# Side-chain changes in a minibinder for integration host factor subunit beta

Target, integration host factor subunit beta from Planctomycetota: MATVTKKELIDRIADLTNEKRVVVKKVVQSFLDEMIDELAKGNRMEFRDFGVFESRVRAARVAQNPKTMDRVDVPEKRTIKFKMGRLMKVKLQEADKS

Starting minibinder, 91 residues: SKKKTRRRLRRELRKLKRRFAKLGGNAAAVAQQLSVDEDDPPDTVTLDLDAAIAAIRRVNPGLSEEEAFREATEHFRLMMVNLFLALLKNQ

A model of the two together, with the target as the first chain:
């Protein structure tokens, strides 16, 4: 199984759609740029069968090191969450059979 | 069950991390910051964005914060595509 890069996705889409590679590259890059801009705004991007990307900010807090019992300050943390869509969840559950 | 699904996702994520670690660079740096949190639903993958940005800037000190942010989010999206494709082939 090979790792699919942006270049390979562009190549595959160009082949599947019979479009010029340069055109597909512009469209794919524009799509990615729009996603980045929306995530930077804190907005939610939904792709129903694939999944949802959402930006989150976890507030700073105090936690305890369970080994030493010392108190540890946990700083504010920015995360991005990906929630699987319907098709991906189905495939995840099927994968357990192997 | 939610525990079983979370365990499956962690297993697949671990495989994904190994593949991207072999690529090195920004991809490897971002992959190390992926997790499946116990407090999240079992179908959720998390990227520690601040850690990923820092890791990318260590590998490429010339990148601005904004450039590293774009790299981190681009890699995260491609990694989720790769996870999906891996699941499709494991039938």
């Amino acid at each position: 199984m090979a790792t699919v890069t942006k270049k390979e996705l562009i190549d595959r889409i160009a082949d599947l759609t019979n479009e010029k590679r340069v055109v597909v590259k512009k469209v794919v890059q524009s799509f990615l740029d729009e996603m980045i801009d929306e995530l930077a705004k804190g907005n939610r991007m939904e792709f129903r069968d694939f999944g949802v990307f959402e930006s989150r900010v976890r507030a700073a807090r105090v936690a305890q090191n369970p080994k030493t019992m010392d108190r540890v300050d946990v700083p504010e943390k920015r995360t991005i969450k990906f929630k699987m869509g319907r098709l991906m969840k189905v495939k995840l559950q099927e994968a357990d059979k192997s | 069950s939610k525990k079983k699904t979370r365990r499956r996702l962690r297993r697949e994520l671990r495989k994904l991390k190994r593949r991207f670690a072999k690529l090195g660079g920004n991809a490897a740096a971002v992959a190390q910051q992926l997790s499946v949190d116990e407090d999240d639903p079992p179908d959720t993958v998390t990227l520690d964005l601040d850690a990923a940005i820092a890791a990318i800037r260590r590998v490429n000190p010339g990148l601005s914060e904004e450039e590293a942010f774009r790299e981190a989010t681009e890699h995260f999206r491609l990694m989720m595509v790769n996870l999906f494709l891996a699941l499709l082939k494991n039938q």

The site combined an exposed strand of the target, around Arg78 to Met84, with a hydrophobic surface formed by its Phe50, Phe53, Ile80, Phe82 and neighbouring helices. The binder paired a short strand with the target strand and laid its fourth helix across that surface. All structures were computed, and each gain, loss or retention of binding was calculated rather than measured.

Every step mutated the working design, meaning the best binder up to that point.

## Step 1

Leu49→Ile, Val81→Leu and Lys89→Arg left predicted binding unchanged, so the starting design was retained. Ile49 kept the backbone hydrogen bond to target Arg78 and added contact with target Thr79. Leu81, like valine, lay against target Leu9 and Phe50, while position 89 still had no stable partner.

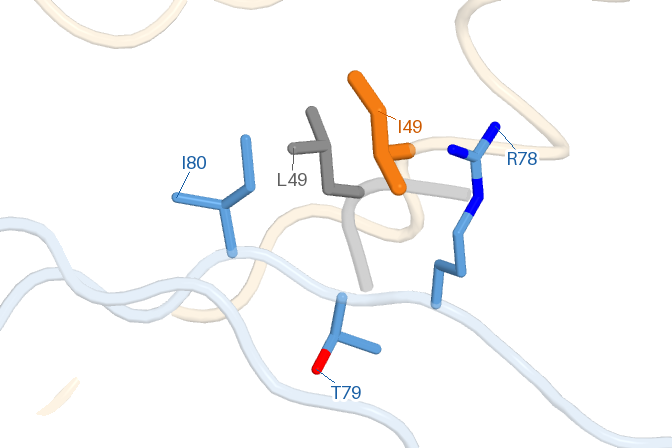
Leu49→Ile beside target Arg78, Thr79 and Ile80, with the old side chain gray, the new one orange and target residues blue. In every panel, a dashed line is a polar contact in that particular model; the description keeps to bonds found in a majority of the models.

## Step 2

Glu12→Gln, Phe84→His and Lys89→Asn also made no appreciable difference to predicted binding and were not kept. The smaller histidine ring still met target Phe50 and Met88 but lost target Leu87. Gln12 and Asn89 only grazed the target.

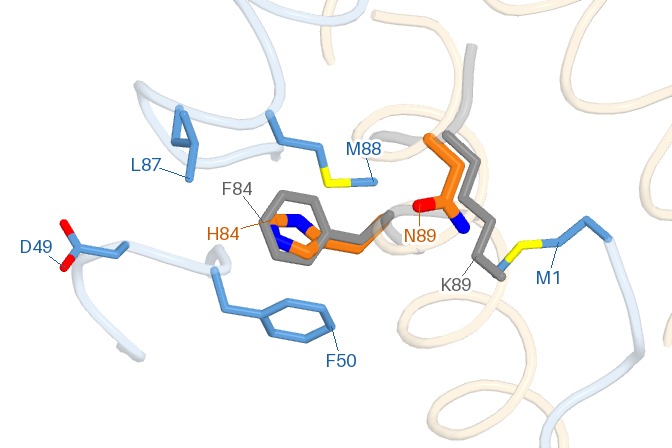
Phe84→His and Lys89→Asn with target Met1, Phe50, Leu87 and Met88.

## Step 3

Arg8→Leu, Val45→Ile, Phe69→Arg and Leu88→Met improved predicted binding and entered the working design. In the first helix, Leu8 gave up a salt bridge to target Asp96 but reached target Leu92 and Gln93. Met88 added contact with target Leu87, and Ile45 preserved the strand pairing. Broader packing on the target's last helix may have outweighed the loss of Phe69's contacts with target Ile36 and Ala40.

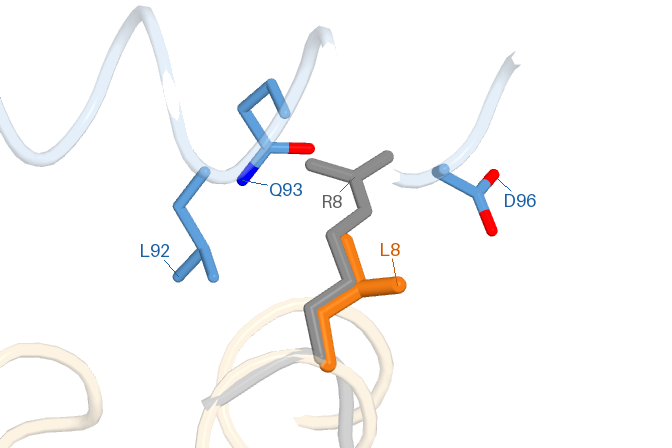
Arg8→Leu near target Leu92, Gln93 and Asp96, with the old binder overlaid on the new pose.

## Step 4

Glu12→Met, Leu47→Phe, His75→Asn and Met88→Leu were predicted to weaken binding greatly and were discarded. The binder shifted: position 88 lost target Leu87 and Lys91, and binder Leu49 no longer rested against target Arg78 and Ile80. Phe47 kept its backbone bond to target Ile80, but its bulk may have disturbed the fit nearby.

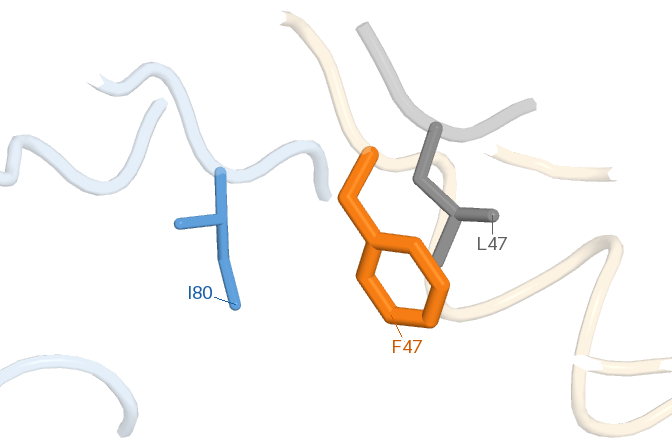
Leu47→Phe beside target Ile80.

## Step 5

Predicted binding was reduced by Glu66→Asp, Phe84→Tyr and Leu87→Ile, which were not kept. Positions 84 and 87 left the hydrophobic patch around target Met88 and instead lay near target Pro66. Position 66 of the binder stayed out of contact. The lost packing plausibly explained the decline, although no single mutation could be blamed.

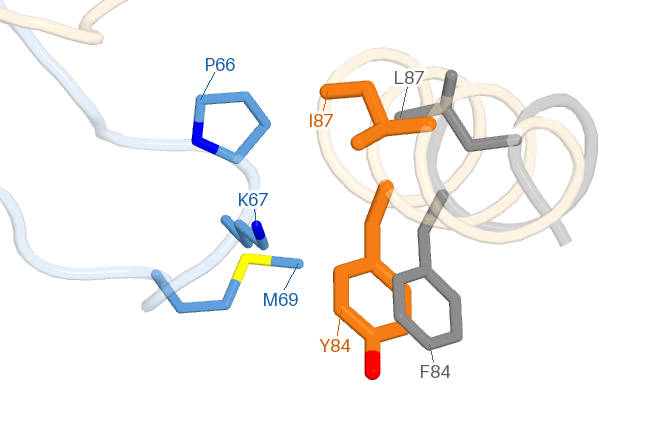
Phe84→Tyr and Leu87→Ile near target Pro66, Lys67 and Met69, with the old binder overlaid on the new pose.

## Step 6

Asn26→Tyr, Asp40→Gly, Phe84→His and Leu87→Ile were predicted to destabilize the complex severely and were rejected. The binder adopted a different pose, with His84 and Ile87 near target Pro66, and Gly40 could not replace the loop's salt bridge to target Lys81. Histidine had been tolerated in step 2, making Ile87, shared with step 5, and Gly40 likelier causes.

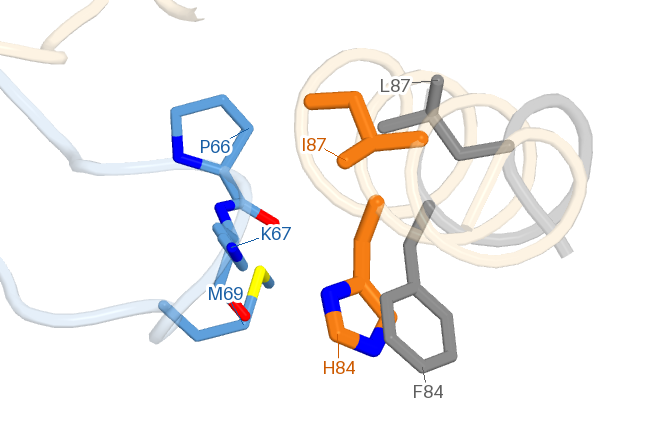
Phe84→His and Leu87→Ile near target Pro66, Lys67 and Met69, with the old binder overlaid on the new pose.

## Step 7

With Leu9→Val, Asp40→Asn, Glu74→Arg and Leu85→His, predicted binding fell sharply, and the working design stood. The variant could not be placed reliably, so its contacts were unknown. Previously, Leu9 had touched target Met84 and Leu92, and Asp40 had paired with target Lys81. Removing acidic groups may have been costly against this lysine-rich site.

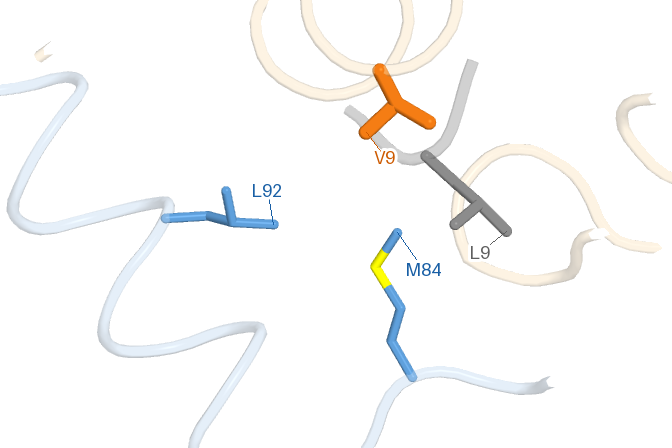
Leu9→Val with target Met84 and Leu92.

## Step 8

Thr46→Glu, Arg77→Ile and Phe84→Tyr were predicted to strengthen binding greatly and were carried forward. On the binder strand, Glu46 replaced a hydrogen bond to target Lys81 with a salt bridge. In the fourth helix, Ile77 retained target Phe53 and added target Met35, probably suiting this nonpolar surface better than a charged arginine. Tyr84 stayed on target Phe50 and Met88, so tyrosine did not inevitably cause the displacement seen in step 5. The individual contributions were not separated.

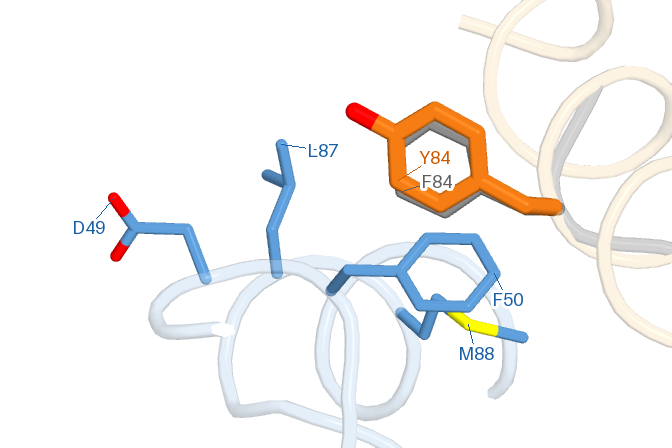
Phe84→Tyr near target Phe50, Leu87 and Met88, with the old binder overlaid on the new pose.

## Step 9

Thr5→Val, Thr44→Val and Glu46→Arg were expected neither to help nor to hurt, and were not adopted. Val5 lost a hydrogen bond to target Gln93, while Val44 added contact with target Lys83. Arg46 put a positive charge beside target Lys81, suggesting that the Glu46 salt bridge was dispensable.

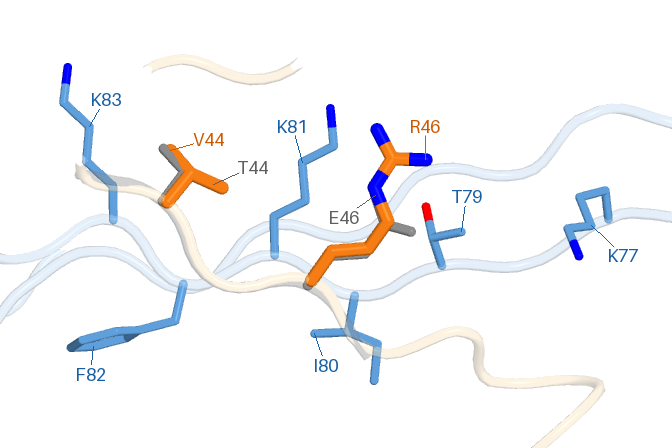
Glu46→Arg and Thr44→Val along target Thr79, Lys81 and Lys83.

## Step 10

Phe20→Thr, Ile53→Tyr and Met80→Tyr reduced predicted binding and were dropped. Thr20 gained hydrogen bonding to target Thr3, and Tyr80 bonded to the backbone of target Phe50 while keeping methionine's aromatic neighbours. Tyr53 had no lasting target contact, and binder Glu65 lost its salt bridge to target Arg78. These mixed changes did not clearly explain the result.

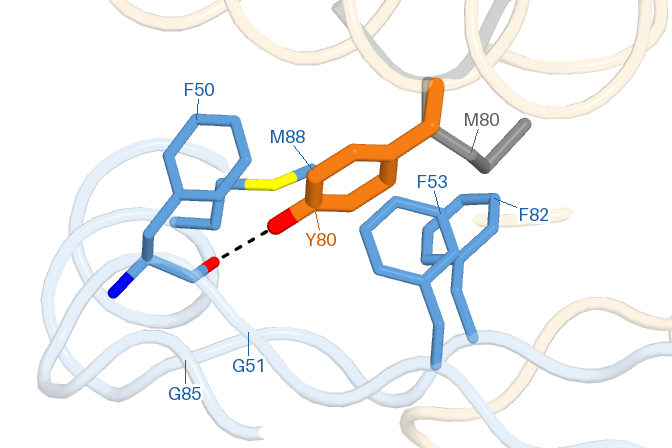
Met80→Tyr among target Phe50, Phe53, Phe82 and Met88.

## Step 11

After Lys4→Arg, Asp43→Glu, Glu65→Ile and Arg70→Phe, predicted binding was unchanged, as was the working design. Arg4 maintained the pairing with target Asp96. Salt bridges disappeared from position 43 to target Lys89, from 65 to target Arg78, and from 70 to target Asp33 and Asp37. Those pairs apparently offered little net benefit, as is common when water competes for charged groups.

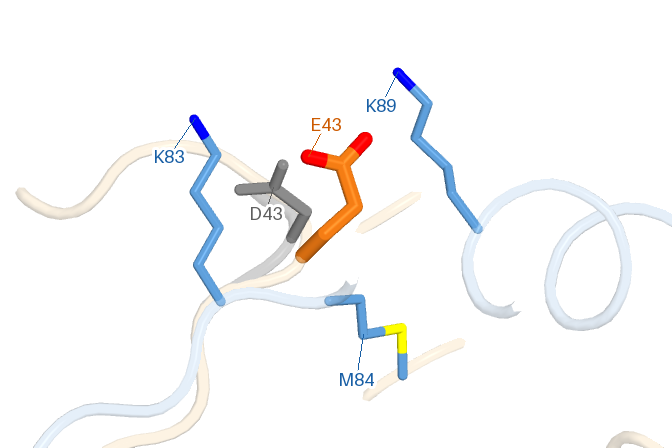
Asp43→Glu beside target Lys83, Met84 and Lys89.

## Step 12

Ile77→Arg, Met80→Phe and Gln91→Arg were expected to hurt binding substantially and were rejected. No dependable arrangement of the complex emerged. Ile77 and Met80 had both rested on target Phe53, whereas Gln91 had been peripheral. Restoring a charge beside a newly rigid ring may have disrupted the hydrophobic centre.

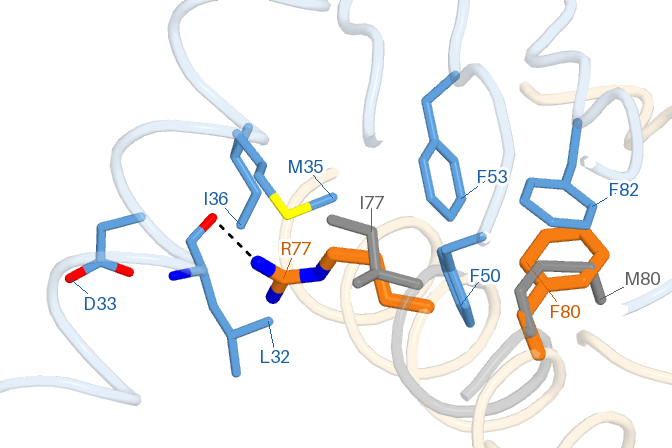
Ile77→Arg and Met80→Phe with target Met35, Ile36, Phe50, Phe53 and Phe82.

## Step 13

Leu23→Asp, Ile77→Leu, Leu78→Phe and Tyr84→Val were predicted to weaken binding and were not kept. Asp23 largely withdrew from target Thr3, but Leu77 retained isoleucine's partners and Val84 still met target Phe50 and Met88. Phe78 spread over target Thr5, Lys6, Leu9 and Leu32. The wider contact brought no overall benefit, and the cause of the decline remained unclear.

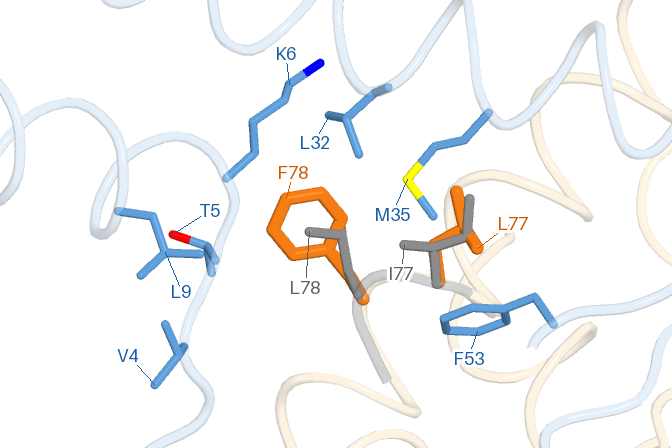
Ile77→Leu and Leu78→Phe near target Lys6, Leu9, Leu32, Met35 and Phe53.

## Step 14

Lys4→Met, Leu8→Gln and Ile77→Arg greatly reduced predicted binding and were discarded. The binder's placement became uncertain. Lys4 and Leu8 had engaged the target's last helix, and Ile77 its Met35 and Phe53. Together with step 12, this pointed to a preference for a nonpolar residue at 77, although early designs had docked with arginine there and neither reversal was tested alone.

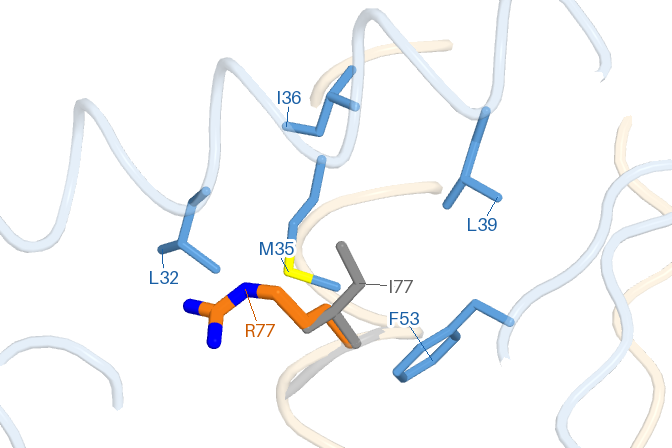
Ile77→Arg near target Leu32, Met35, Ile36 and Phe53, with the variant overlaid on the earlier design's pose.

## Step 15

Leu9→Val, Arg19→Val and Asp43→Tyr preserved predicted binding without displacing the working design. Val9 and Val19 kept contact with target Met84 and Met1, respectively. Tyr43 retained the backbone bond to target Met84 and exchanged the salt bridge to target Lys89 for contacts with target Leu92 and Gln93, perhaps an even trade.

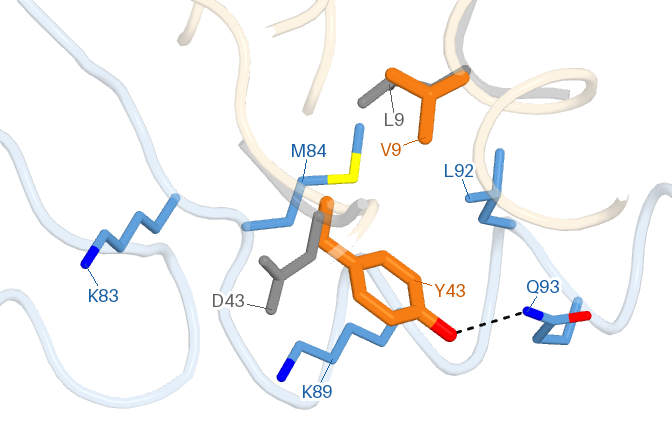
Asp43→Tyr and Leu9→Val with target Met84, Lys89, Leu92 and Gln93.

## Step 16

Leu23→Tyr, Asp40→Gln, Thr44→Phe and Glu74→Trp were predicted to destabilize the complex markedly and were dropped. Gln40 lost the salt bridge to target Lys81. Trp74 lost both a salt bridge to target Lys6 and a hydrogen bond to target Gln29. Because Tyr23 and Phe44 kept the earlier contacts, removal of the acidic residues seemed the likelier explanation.

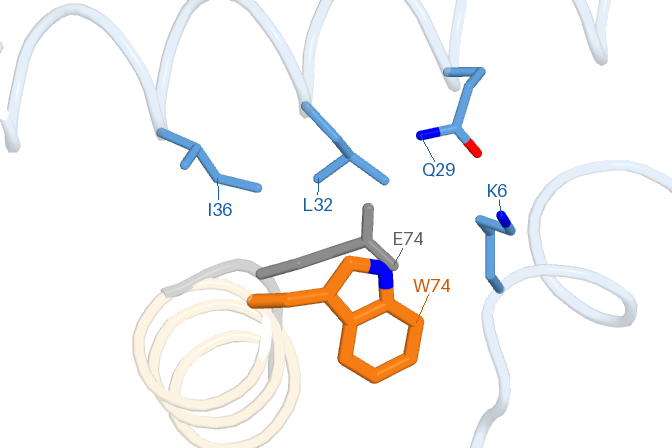
Glu74→Trp among target Lys6, Gln29, Leu32 and Ile36.

## Step 17

Predicted binding held steady with Arg7→Lys, Ile45→Thr and Arg70→Gly, which were not adopted. Position 7 was peripheral, and Thr45 preserved the bond to target Phe82, which used only backbone atoms. Gly70 gave up the salt bridges to target Asp33 and Asp37, again suggesting that they mattered little.

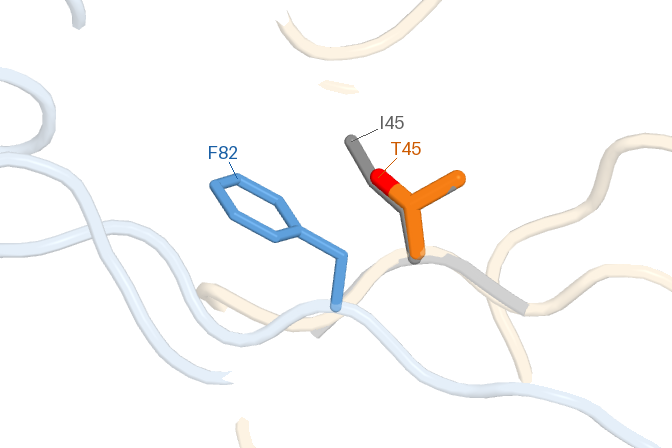
Ile45→Thr beside target Phe82.

## Step 18

Leu8→Arg, Glu46→Thr, Tyr84→Phe and Met88→Leu restored starting residues and left predicted binding unchanged, so the working design stood. Arg8 regained its salt bridge to target Asp96, and Thr46 its hydrogen bond to target Lys81. Phe84 and Leu88 both touched target Leu87. Of the step 8 mutations only Ile77 remained, indirectly supporting it as the main source of that gain.

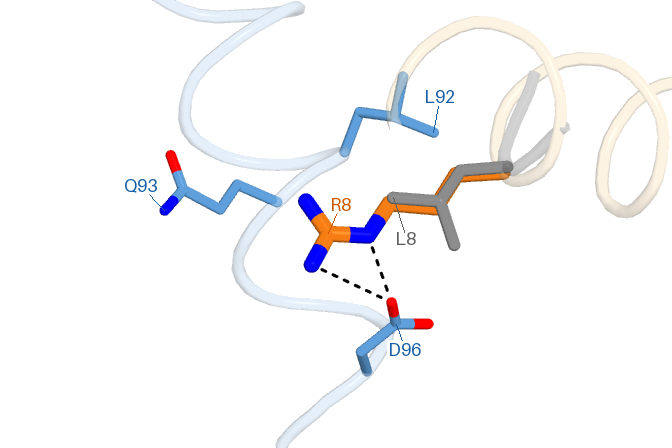
Leu8→Arg near target Leu92, Gln93 and Asp96.

## Step 19

Leu23→Asn, Met80→Ile and Leu87→Val had no clear effect on predicted binding and were not kept. Asn23 hydrogen-bonded to target Thr3, and Ile80 fitted against target Phe50, Phe53 and Phe82. Val87 stayed on the target's last helix, so branching near the backbone could not by itself explain the Ile87 results.

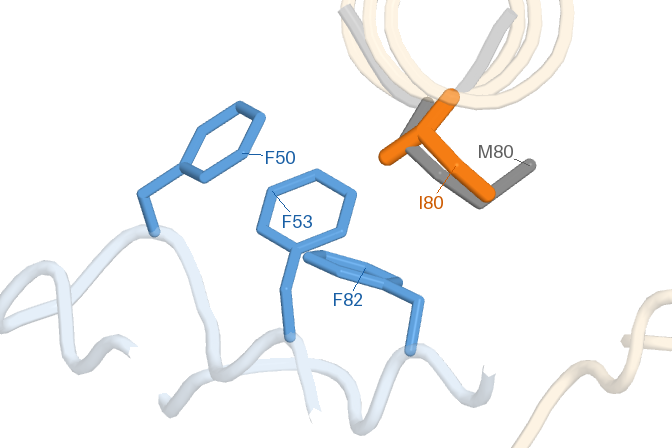
Met80→Ile among target Phe50, Phe53 and Phe82.

## Final design

The best design came from step 8 and was predicted to bind far more strongly than the start, with a confidently modelled interface. It carried Arg8→Leu, Val45→Ile, Thr46→Glu, Phe69→Arg, Arg77→Ile, Phe84→Tyr and Leu88→Met.

Final sequence: SKKKTRRLLRRELRKLKRRFAKLGGNAAAVAQQLSVDEDDPPDTIELDLDAAIAAIRRVNPGLSEEEARREATEHFILMMVNLYLALMKNQ

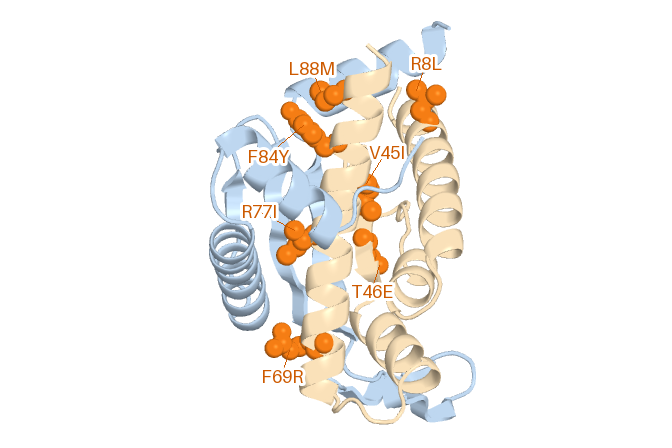
The whole final complex, with the target pale blue, the binder pale orange and side chains differing from the start as orange spheres.

## What the target wants from a binder

The predictions favored a largely nonpolar face on the binder's fourth helix. This meant isoleucine at 77 against target Met35 and Phe53, methionine or isoleucine at 80 against target Phe53 and Phe82, and a ring at 84 against target Phe50 and Met88. Leucine or valine at 87 and methionine or leucine at 88 extended this face along the target's last helix.

Backbone hydrogen bonds from binder positions 43, 45, 47 and 49 held the target strand, while side chains at 43 to 46 tolerated considerable variation. The predictions also favored keeping Asp40 near target Lys81 and Glu74 near target Lys6, although neither was tested alone. Salt bridges from positions 43, 46, 65 and 70 appeared optional.

The predictions argued against arginine at 77, aromatic rings at 47 or 80, isoleucine at 87 and removal of the acids at 40 and 74. Each of these warnings rested on combined mutations, so they identified risks rather than isolated causes.